# Antibody Fv design against the Fromanvirus DUF7435 domain-containing protein

Target, the DUF7435 domain-containing protein from Fromanvirus: MSAMSRIATTLELDWHEQEDGYYHRSGKWALVWPQVGEDLGLFFNPTRAENGWIFQRRTDLISAVDYVERIER

Starting Fv, numbered sequentially along each chain: VH: EVQLVESGGGVVQPGRSLRLSCAASGFTFSDYNMHWVRQAPGKGLEWVAVIFNSGRFKYYADSVKGRFTISRDNSKSTLYLQMNNLRAEDTAVYYCARSHHPNRWDPRSLGSGLAYWGQGTLVTVSS VL: QSVLTQPPSVSAAPGQKVTISCSGSSSITDDDAISWYQQLPGTAPKLLIYDNDERPSGIPDRFSGSKSGTSATLGITGLQTGDEADYYCGTWDSSRQAGVFGGGTKLTVL

Backbone model:
């Protein structure tokens, strides 16, 4: 299975799309896309608090999904 | 032309609440992160809060955490600041400001610049 | 104490060059960009420099910015009396998850 095929399957199963990015089913990760540009922002919320989102890094989709999948496994 | 117009300032007693509004026009409001910045009389600029374009991500200065709430209504192109439990040190002119770049998820958007500012609204907290 | 430190004042004669420093504390990273603002008396601040060294449309090229590590510099050449103002640097403090401004620098053109 190619990396893109595995990523697409993981996104469908473990993430849900909102108007500003993908949110992990754990409630602890968000991948926020800009309206302009290519890079995604990875955010972590260890407590699931409303104001608990902590910017982690600029990233691409594949790298971010692989990273979060490893952590959330 | 981009316009930002603050309102809701006034004189209030310590411990009371006040809600500021910022009416935006001349741009697609929902594309931009929005900020509040304040300036006490004779003092420098103090960053207060930012809300991302989606309204989901909010960040606050330590001096206002737990007392102030930033919010937005994209359908009305309006930014809000709810200020609870006001103190004398909250006395300032409050500016709303728009980021330079649209739709920047990066909280480092303050380094990317606040390109447009309103005229400010004065809040005075005194007994 | 302050995350961003600026000198409280600087001065120079018309036509000369001045620099204004903005020194970040250890909590500011190399990746955190700096912006600069001019505030004329009685007015809202105006963006001069963003992303360390970029000028918005309408800002003349006699205003310049640079950043090295956690320290930044605003340069103004060909000083004019209309440049008398307060100048602020601003950035993001990742450790506090908050924006921050320097304390401001008053420029006097003598």
């Amino acid at each position: 299975m190619s990396a893109m095929s595995r990523i697409a399957t993981t996104l469908e199963l473990d993430w849900h799309e909102q108007e500003d990015g993908y949110y992990h089913r754990s409630g602890k990760w968000a991948l926020v896309w800009p309206q302009v540009g290519e890079d995604l922002g990875l955010f972590f919320n260890p407590t699931r608090a409303e104001n608990g989102w902590i910017f982690q890094r600029r990233t691409d989709l594949i790298s971010a999904v692989d990273y979060v999948e490893r952590i959330e496994r | 032309e981009v316009q930002l117009v603050e309102s809701g300032g006034g004189v209030v007693q310590p411990g009371r609440s006040l809600r500021l509004s910022c009416a935006a026009s001349g741009f697609t409001f929902s594309d931009y992160n929005m900020h509040w910045v304040r300036q006490a009389p004779g003092k420098g600029l103090e960053w207060v809060a930012v809300i991302f374009n989606s309204g989901r991500f909010k960040y606050y200065a330590d001096s206002v955490k737990g007392r102030f709430t930033i919010s937005r209504d994209n359908s009305k192109s309006t930014l809000y600041l709810q200020m609870n439990n006001l103190r004398a040190e909250d006395t300032a002119v409050y500016y709303c400001a728009r980021s330079h770049h649209p739709n920047r998820w990066d909280p480092r958007s303050l380094g990317s610049g606040l390109a447009y500012w309103g005229q400010g609204t004065l809040v005075t907290v005194s007994s | 104490q302050s995350v961003l430190t600026q000198p409280p004042s600087v001065s120079a004669a018309p036509g000369q060059k001045v620099t204004i420093s903005c020194s970040g504390s250890s909590s500011i990273t190399d990746d955190d960009a700096i912006s600069w603002y001019q505030q004329l008396p009685g007015t809202a601040p105006k963006l001069l420099i963003y992303d360390n060294d970029e000028r918005p449309s309408g800002i003349p090229d006699r205003f310049s910015g640079s950043k090295s590590g956690t320290s930044a510099t605003l340069g103004i050449t060909g000083l004019q009396t209309g440049d008398e103002a307060d100048y602020y640097c601003g950035t993001w403090d990742s450790s506090r998850q908050a924006g921050v401004f320097g304390g401001g620098t008053k420029l006097t053109v003598l």

All structures and outcomes here are computational predictions, and none was measured in an experiment.

## Heavy 59 and the edge of a target strand

The first variant changed heavy tyrosine 59 to serine, in CDR-H2, and underperformed the starting design in silico. The tyrosine had hydrogen-bonded to the backbone of target Trp53, just before a strand. Serine is probably too short to reach that far, and the complex could no longer be modelled reliably.

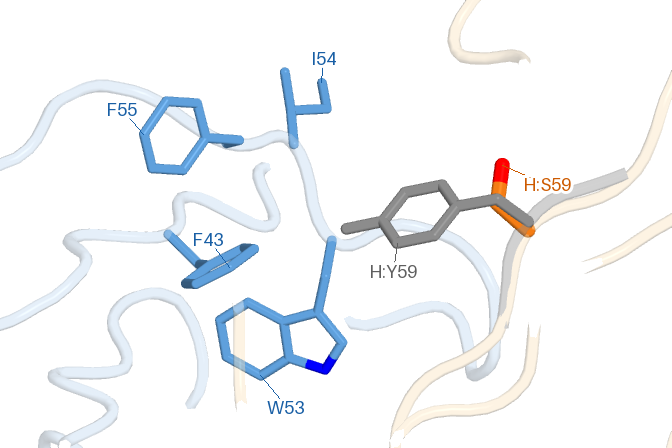
Heavy tyrosine 59 to serine, overlaid on the earlier pose near target Phe43, Trp53, Ile54 and Phe55, with the old side chain gray, the new one orange and target residues blue. In every panel, a dashed line is a polar contact in that particular model; the discussion ignores those that don't recur across predictions.

## The target's Gln35 loop

Mutating heavy aspartate 31 to tyrosine, in CDR-H1, was predicted to boost binding. A hydrogen bond to target Gln35 gave way to packing against it. Heavy Asn53 gained a hydrogen bond to Gln35, and heavy Asn103 formed backbone bonds with target Gln35 and Val36, although heavy Lys58 lost its salt bridge to target Glu50. The closer fit around this loop may explain the gain. This variant became the template, the best design so far, on which further mutations were made.

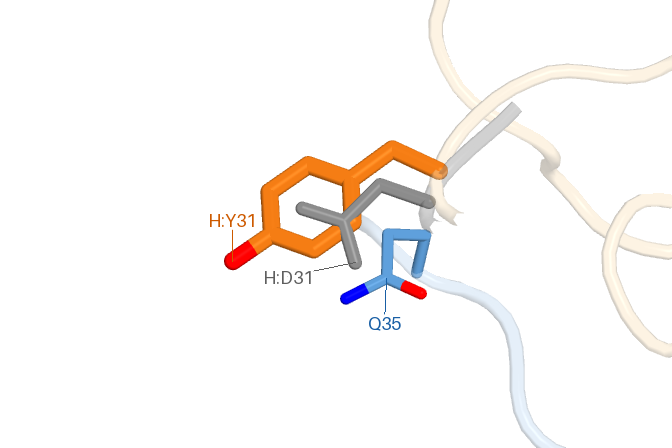
Heavy aspartate 31 to tyrosine beside target Gln35.

Heavy asparagine 103 to glutamine, in CDR-H3, outperformed the template in silico and was carried forward. The residue kept its backbone hydrogen bond with target Gln35 but lost the one with Val36, so the contacts did not explain the improvement.

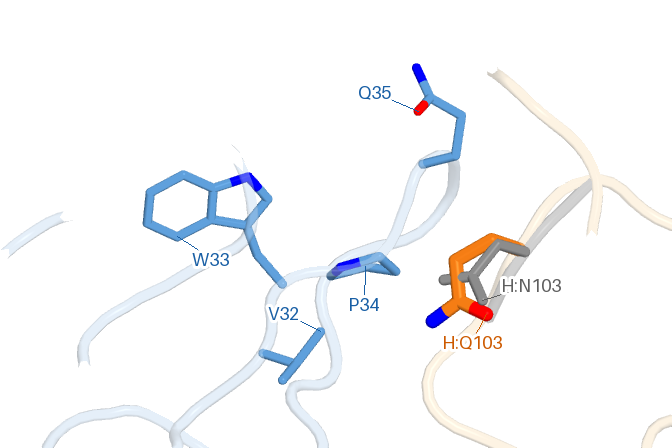
Heavy asparagine 103 to glutamine with target Val32, Trp33, Pro34 and Gln35.

## CDR-H2 and the acidic loop

Changing heavy serine 54 to tyrosine left predicted binding about the same, and the template was retained. Serine had both hydrogen-bonded to and packed against target Asp20. Tyrosine lacked that bond but lay against target Glu19 and Asp20, while light Gln97 picked up contact with target Ile54. The added packing may have offset the lost bond.

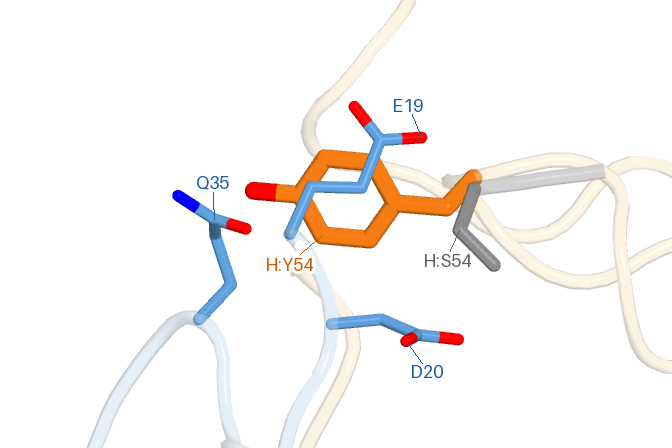
Heavy serine 54 to tyrosine near target Glu19, Asp20 and Gln35.

The variant with heavy arginine 56 to tryptophan underperformed badly in silico. Arginine had formed a salt bridge with target Asp20, and had hydrogen-bonded to and rested against target Tyr23. Tryptophan gave no dependable pose, plausibly because a bulky, neutral ring cannot replace a flexible positive side chain beside an acidic loop.

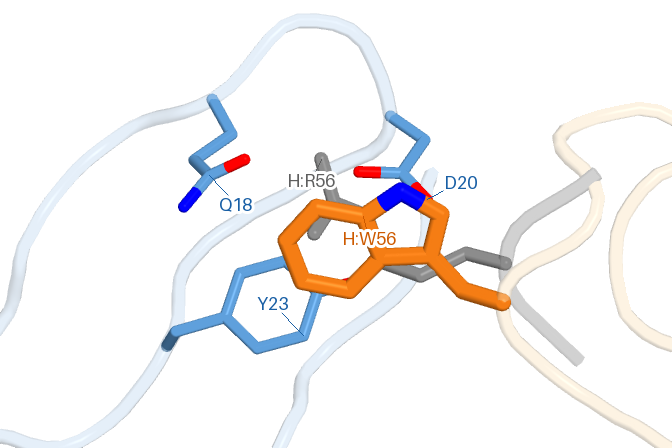
Heavy arginine 56 to tryptophan with target Gln18, Asp20 and Tyr23.

## The hydrophobic face and its rim

One variant combined heavy phenylalanine 52 to tryptophan, glutamine 103 to serine, arginine 104 to lysine and proline 107 to aspartate, and was predicted to diminish binding sharply. In the template, heavy Phe52 and Pro107 had packed against target Phe43 and Phe55, respectively. Heavy Gln103 had made its backbone bond with target Gln35, and heavy Arg104 had only grazed target Pro34 and Val36. The variant's placement was uncertain. Crowding at heavy 52 or a charge against target Phe55 could be responsible, but no mutation was isolated.

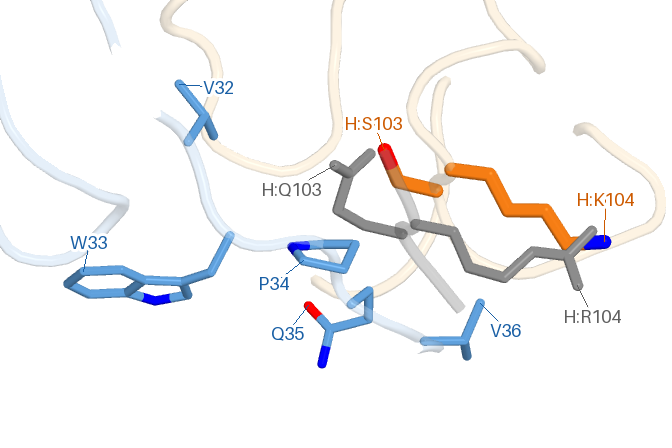
Heavy glutamine 103 to serine and arginine 104 to lysine along target Val32, Trp33, Pro34, Gln35 and Val36.

Heavy tyrosine 31 to serine underperformed the template in silico. Where the ring had packed against target Gln35, serine made only marginal contact. The salt bridge from heavy Lys58 to target Glu50 returned but apparently did not compensate.

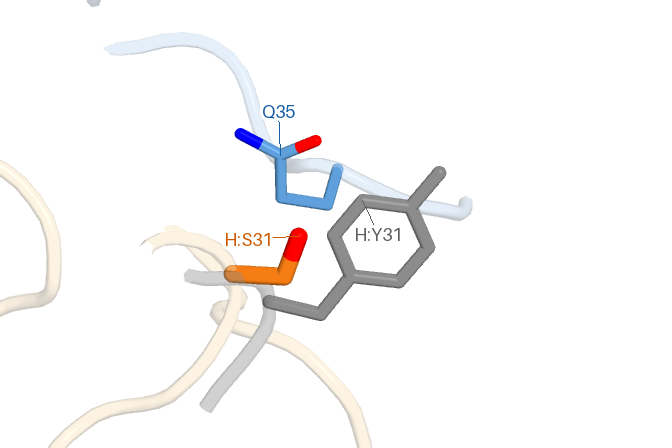
Heavy tyrosine 31 to serine next to target Gln35.

## Polar contacts around the CDR-H2 site

A large drop in predicted binding followed the mutation of heavy tyrosine 59 to lysine. No reliable pose remained in which to replace the bond to the target Trp53 backbone. Lysine is long and can donate hydrogen bonds, which suggests that the rigid aromatic ring mattered as well as reach.

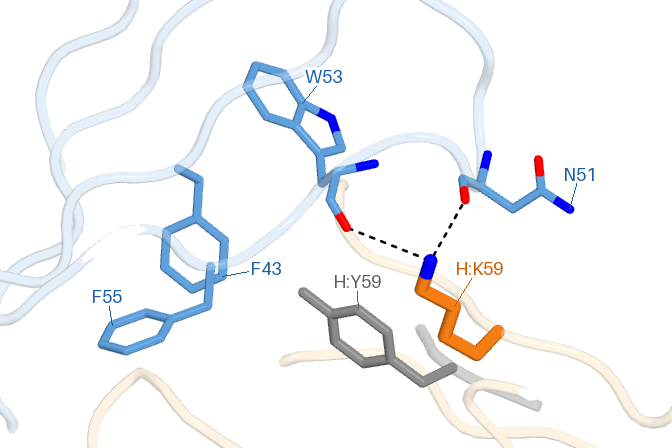
Heavy tyrosine 59 to lysine near target Phe43, Asn51, Trp53 and Phe55.

Heavy serine 54 to aspartate was also predicted to diminish binding greatly. Serine's partner had been target Asp20, next to Glu19, and with aspartate the complex could not be placed with confidence. Since the much larger tyrosine had been tolerated, repulsion between negative charges was a likelier cause than size.

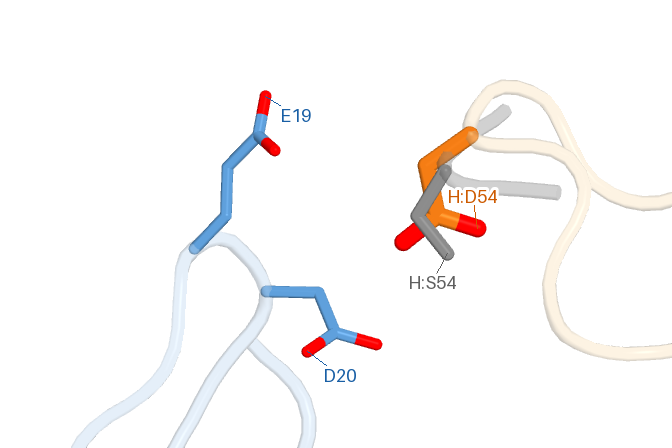
Heavy serine 54 to aspartate facing target Glu19 and Asp20.

## CDR-H3 and neighbouring contacts

With heavy proline 102 changed to alanine, the design underperformed by a wide margin in silico. Proline had packed against target Gln35 and Val36, which alanine scarcely reached. Its ring probably supplied both contact surface and a constraint on the shape of CDR-H3.

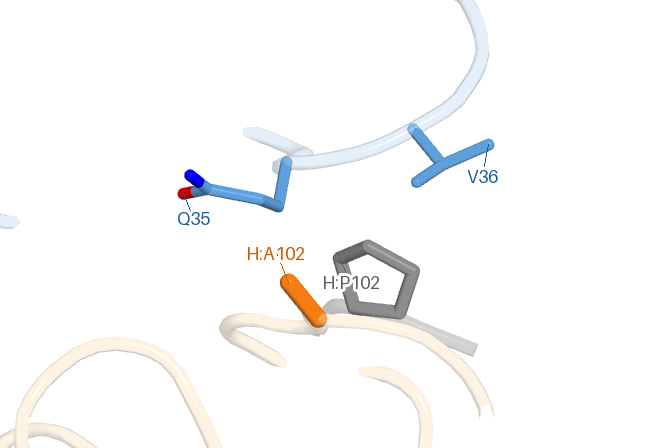
Heavy proline 102 to alanine beside target Gln35 and Val36.

Heavy tyrosine 59 to aspartate fell far below the template in predicted binding. Like serine and lysine, it left the pose unresolved. Aspartate is short and normally cannot donate a hydrogen bond, so it was probably a poor substitute for the tyrosine that reached the target Trp53 backbone.

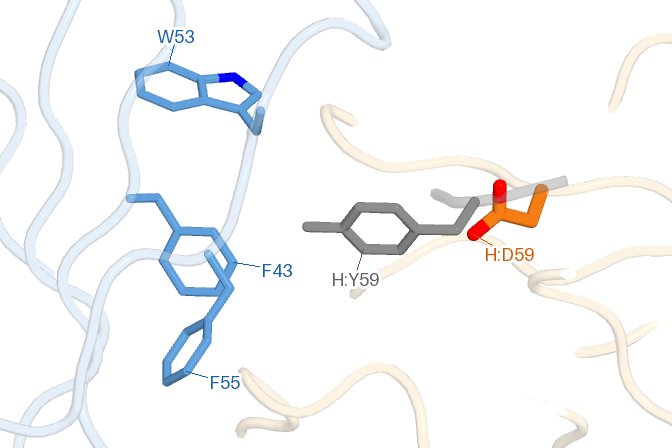
Heavy tyrosine 59 to aspartate near target Phe43, Trp53 and Phe55.

Together, heavy serine 30 to threonine, tyrosine 31 to phenylalanine, phenylalanine 52 to tryptophan and proline 102 to threonine underperformed severely in silico. Heavy Ser30 had brushed target Gln35, heavy Tyr31 and Pro102 had packed against that loop, and heavy Phe52 had met target Phe43. No trustworthy pose emerged. Losing the proline was a plausible cause given the alanine result, though the tryptophan may also have contributed.

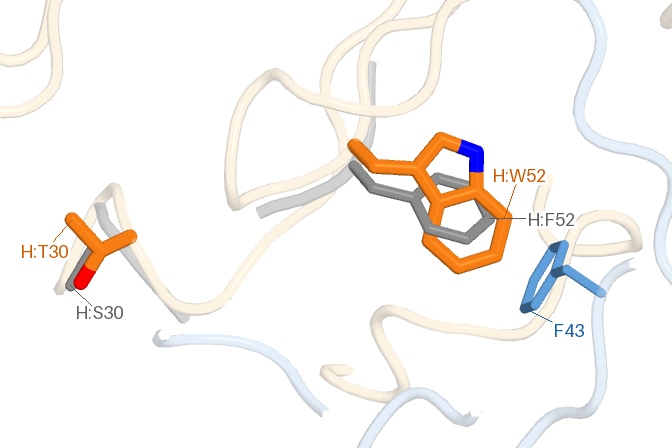
Heavy phenylalanine 52 to tryptophan and serine 30 to threonine, shown with target Phe43.

## CDR-L3 and the target's strands

A variant carrying heavy phenylalanine 52 to methionine, heavy arginine 108 to glycine, light serine 94 to lysine and light arginine 96 to glutamine outperformed the template in silico and replaced it. Heavy Met52 preserved the packing against target Phe43. Light Lys94 hydrogen-bonded to the backbone of target Gln56, where serine had made no lasting contact. Heavy 108 and light 96 had no stable contact with the target before or after. Elsewhere, heavy Gln103 added bonds to the backbone of target Gln35 and Val36, and heavy Asp106 settled against target Phe55. These additions may account for the gain, but no single mutation could be credited.

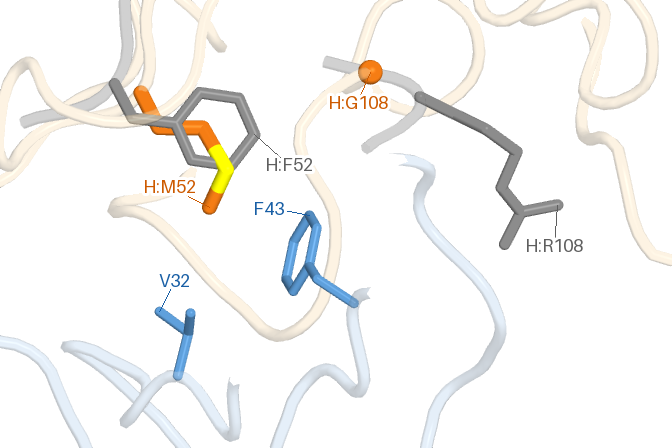
Heavy phenylalanine 52 to methionine and arginine 108 to glycine, shown with target Val32 and Phe43.

Combining heavy phenylalanine 57 to tryptophan, heavy aspartate 106 to glutamate, heavy proline 107 to arginine and light glutamine 97 to tyrosine was predicted to diminish binding drastically. Heavy Phe57 had nestled among target Tyr23, Ala30, Val32, Phe43 and Trp53. The other three residues had packed against target Phe55, with light Gln97 also bonding to its backbone and touching target Ile54. The variant had no convincing pose. Every replacement was larger and may have overfilled this surface, though their separate effects were unknown.

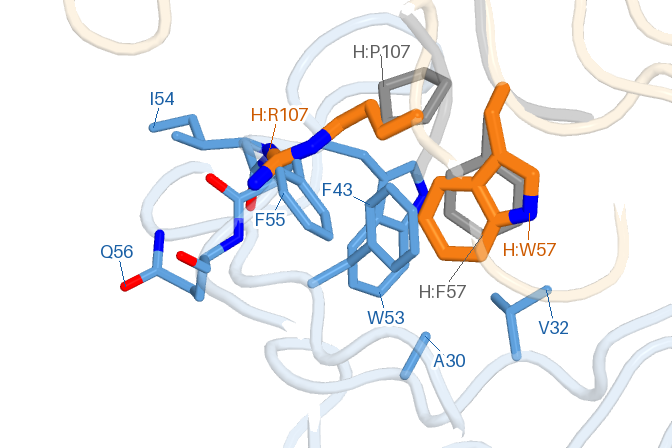
Heavy phenylalanine 57 to tryptophan and proline 107 to arginine, overlaid on the earlier pose with target Ala30, Val32, Phe43, Trp53, Ile54, Phe55 and Gln56.

## Heavy 31 and target Gln35

On the updated template, heavy tyrosine 31 to serine performed about equally in silico and was not adopted. This time serine kept the packing against target Gln35 and added a hydrogen bond to it, while heavy Gln103 bonded to the target Trp33 backbone. The effect of a small residue here seemed to depend on the surrounding sequence.

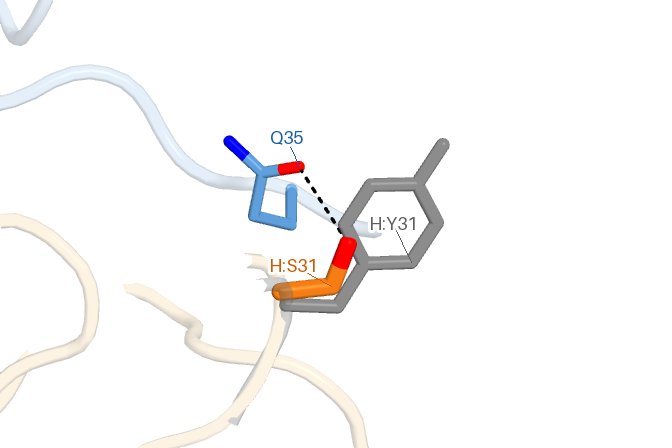
Heavy tyrosine 31 to serine with target Gln35.

Heavy tyrosine 31 to lysine was predicted to boost binding and was kept. Lysine packed against target Gln35 as tyrosine had, and heavy Gln103 gained packing on Gln35 and a bond to the target Trp33 backbone. That bond had also appeared with serine, so it was unlikely to be the whole explanation. A long, flexible side chain may simply have fitted this loop better.

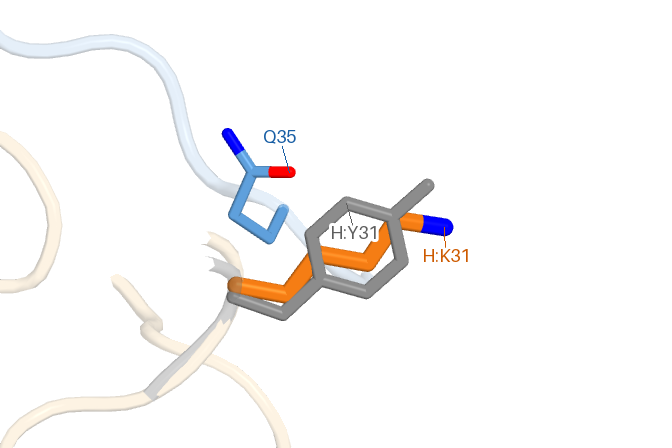
Heavy tyrosine 31 to lysine beside target Gln35.

## The whole interface

The lysine variant was the best overall, far outperforming the starting design in silico with a confidently modelled interface. It carried heavy Lys31, Met52, Gln103 and Gly108, and light Lys94 and Gln96.

Final Fv: VH: EVQLVESGGGVVQPGRSLRLSCAASGFTFSKYNMHWVRQAPGKGLEWVAVIMNSGRFKYYADSVKGRFTISRDNSKSTLYLQMNNLRAEDTAVYYCARSHHPQRWDPGSLGSGLAYWGQGTLVTVSS VL: QSVLTQPPSVSAAPGQKVTISCSGSSSITDDDAISWYQQLPGTAPKLLIYDNDERPSGIPDRFSGSKSGTSATLGITGLQTGDEADYYCGTWDKSQQAGVFGGGTKLTVL

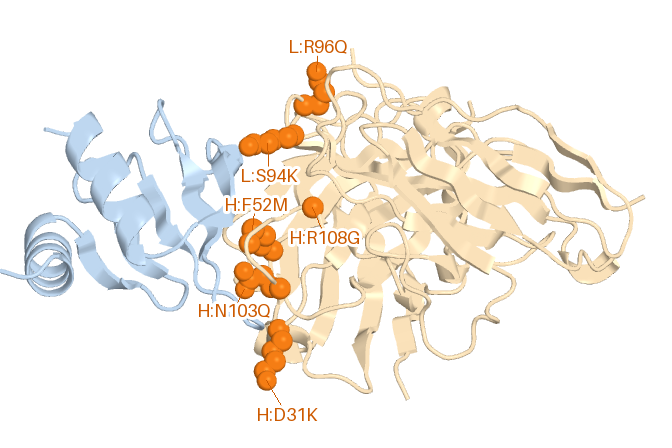
The final complex, with the target pale blue, the binder pale orange and side chains that differ from the start as orange spheres.

The predictions favored covering the target's hydrophobic face, around Val32, Phe43, Trp53 and Phe55, with heavy Met52, Phe57 and Pro107. Heavy Trp105, never mutated, packed against target Asp39, Leu40, Phe55 and Arg58. Along the target backbone, they favored tyrosine at heavy 59 for Trp53, and the best design added bonds from light Gln97 to Phe55 and light Lys94 to Gln56.

At the target's Gln35 loop, the preferred residues were a rigid proline at heavy 102, a hydrogen-bonding glutamine at heavy 103 and a long lysine at heavy 31. The acidic Glu19 and Asp20 suited a positive arginine at heavy 56 and a neutral serine or tyrosine at heavy 54.

The models argued against aspartate at heavy 54, tryptophan at heavy 56, alanine at heavy 102, and serine, lysine or aspartate at heavy 59. Larger rings at heavy 52 or 57 and charges at heavy 107 were also suspect, although they were only tried alongside other mutations.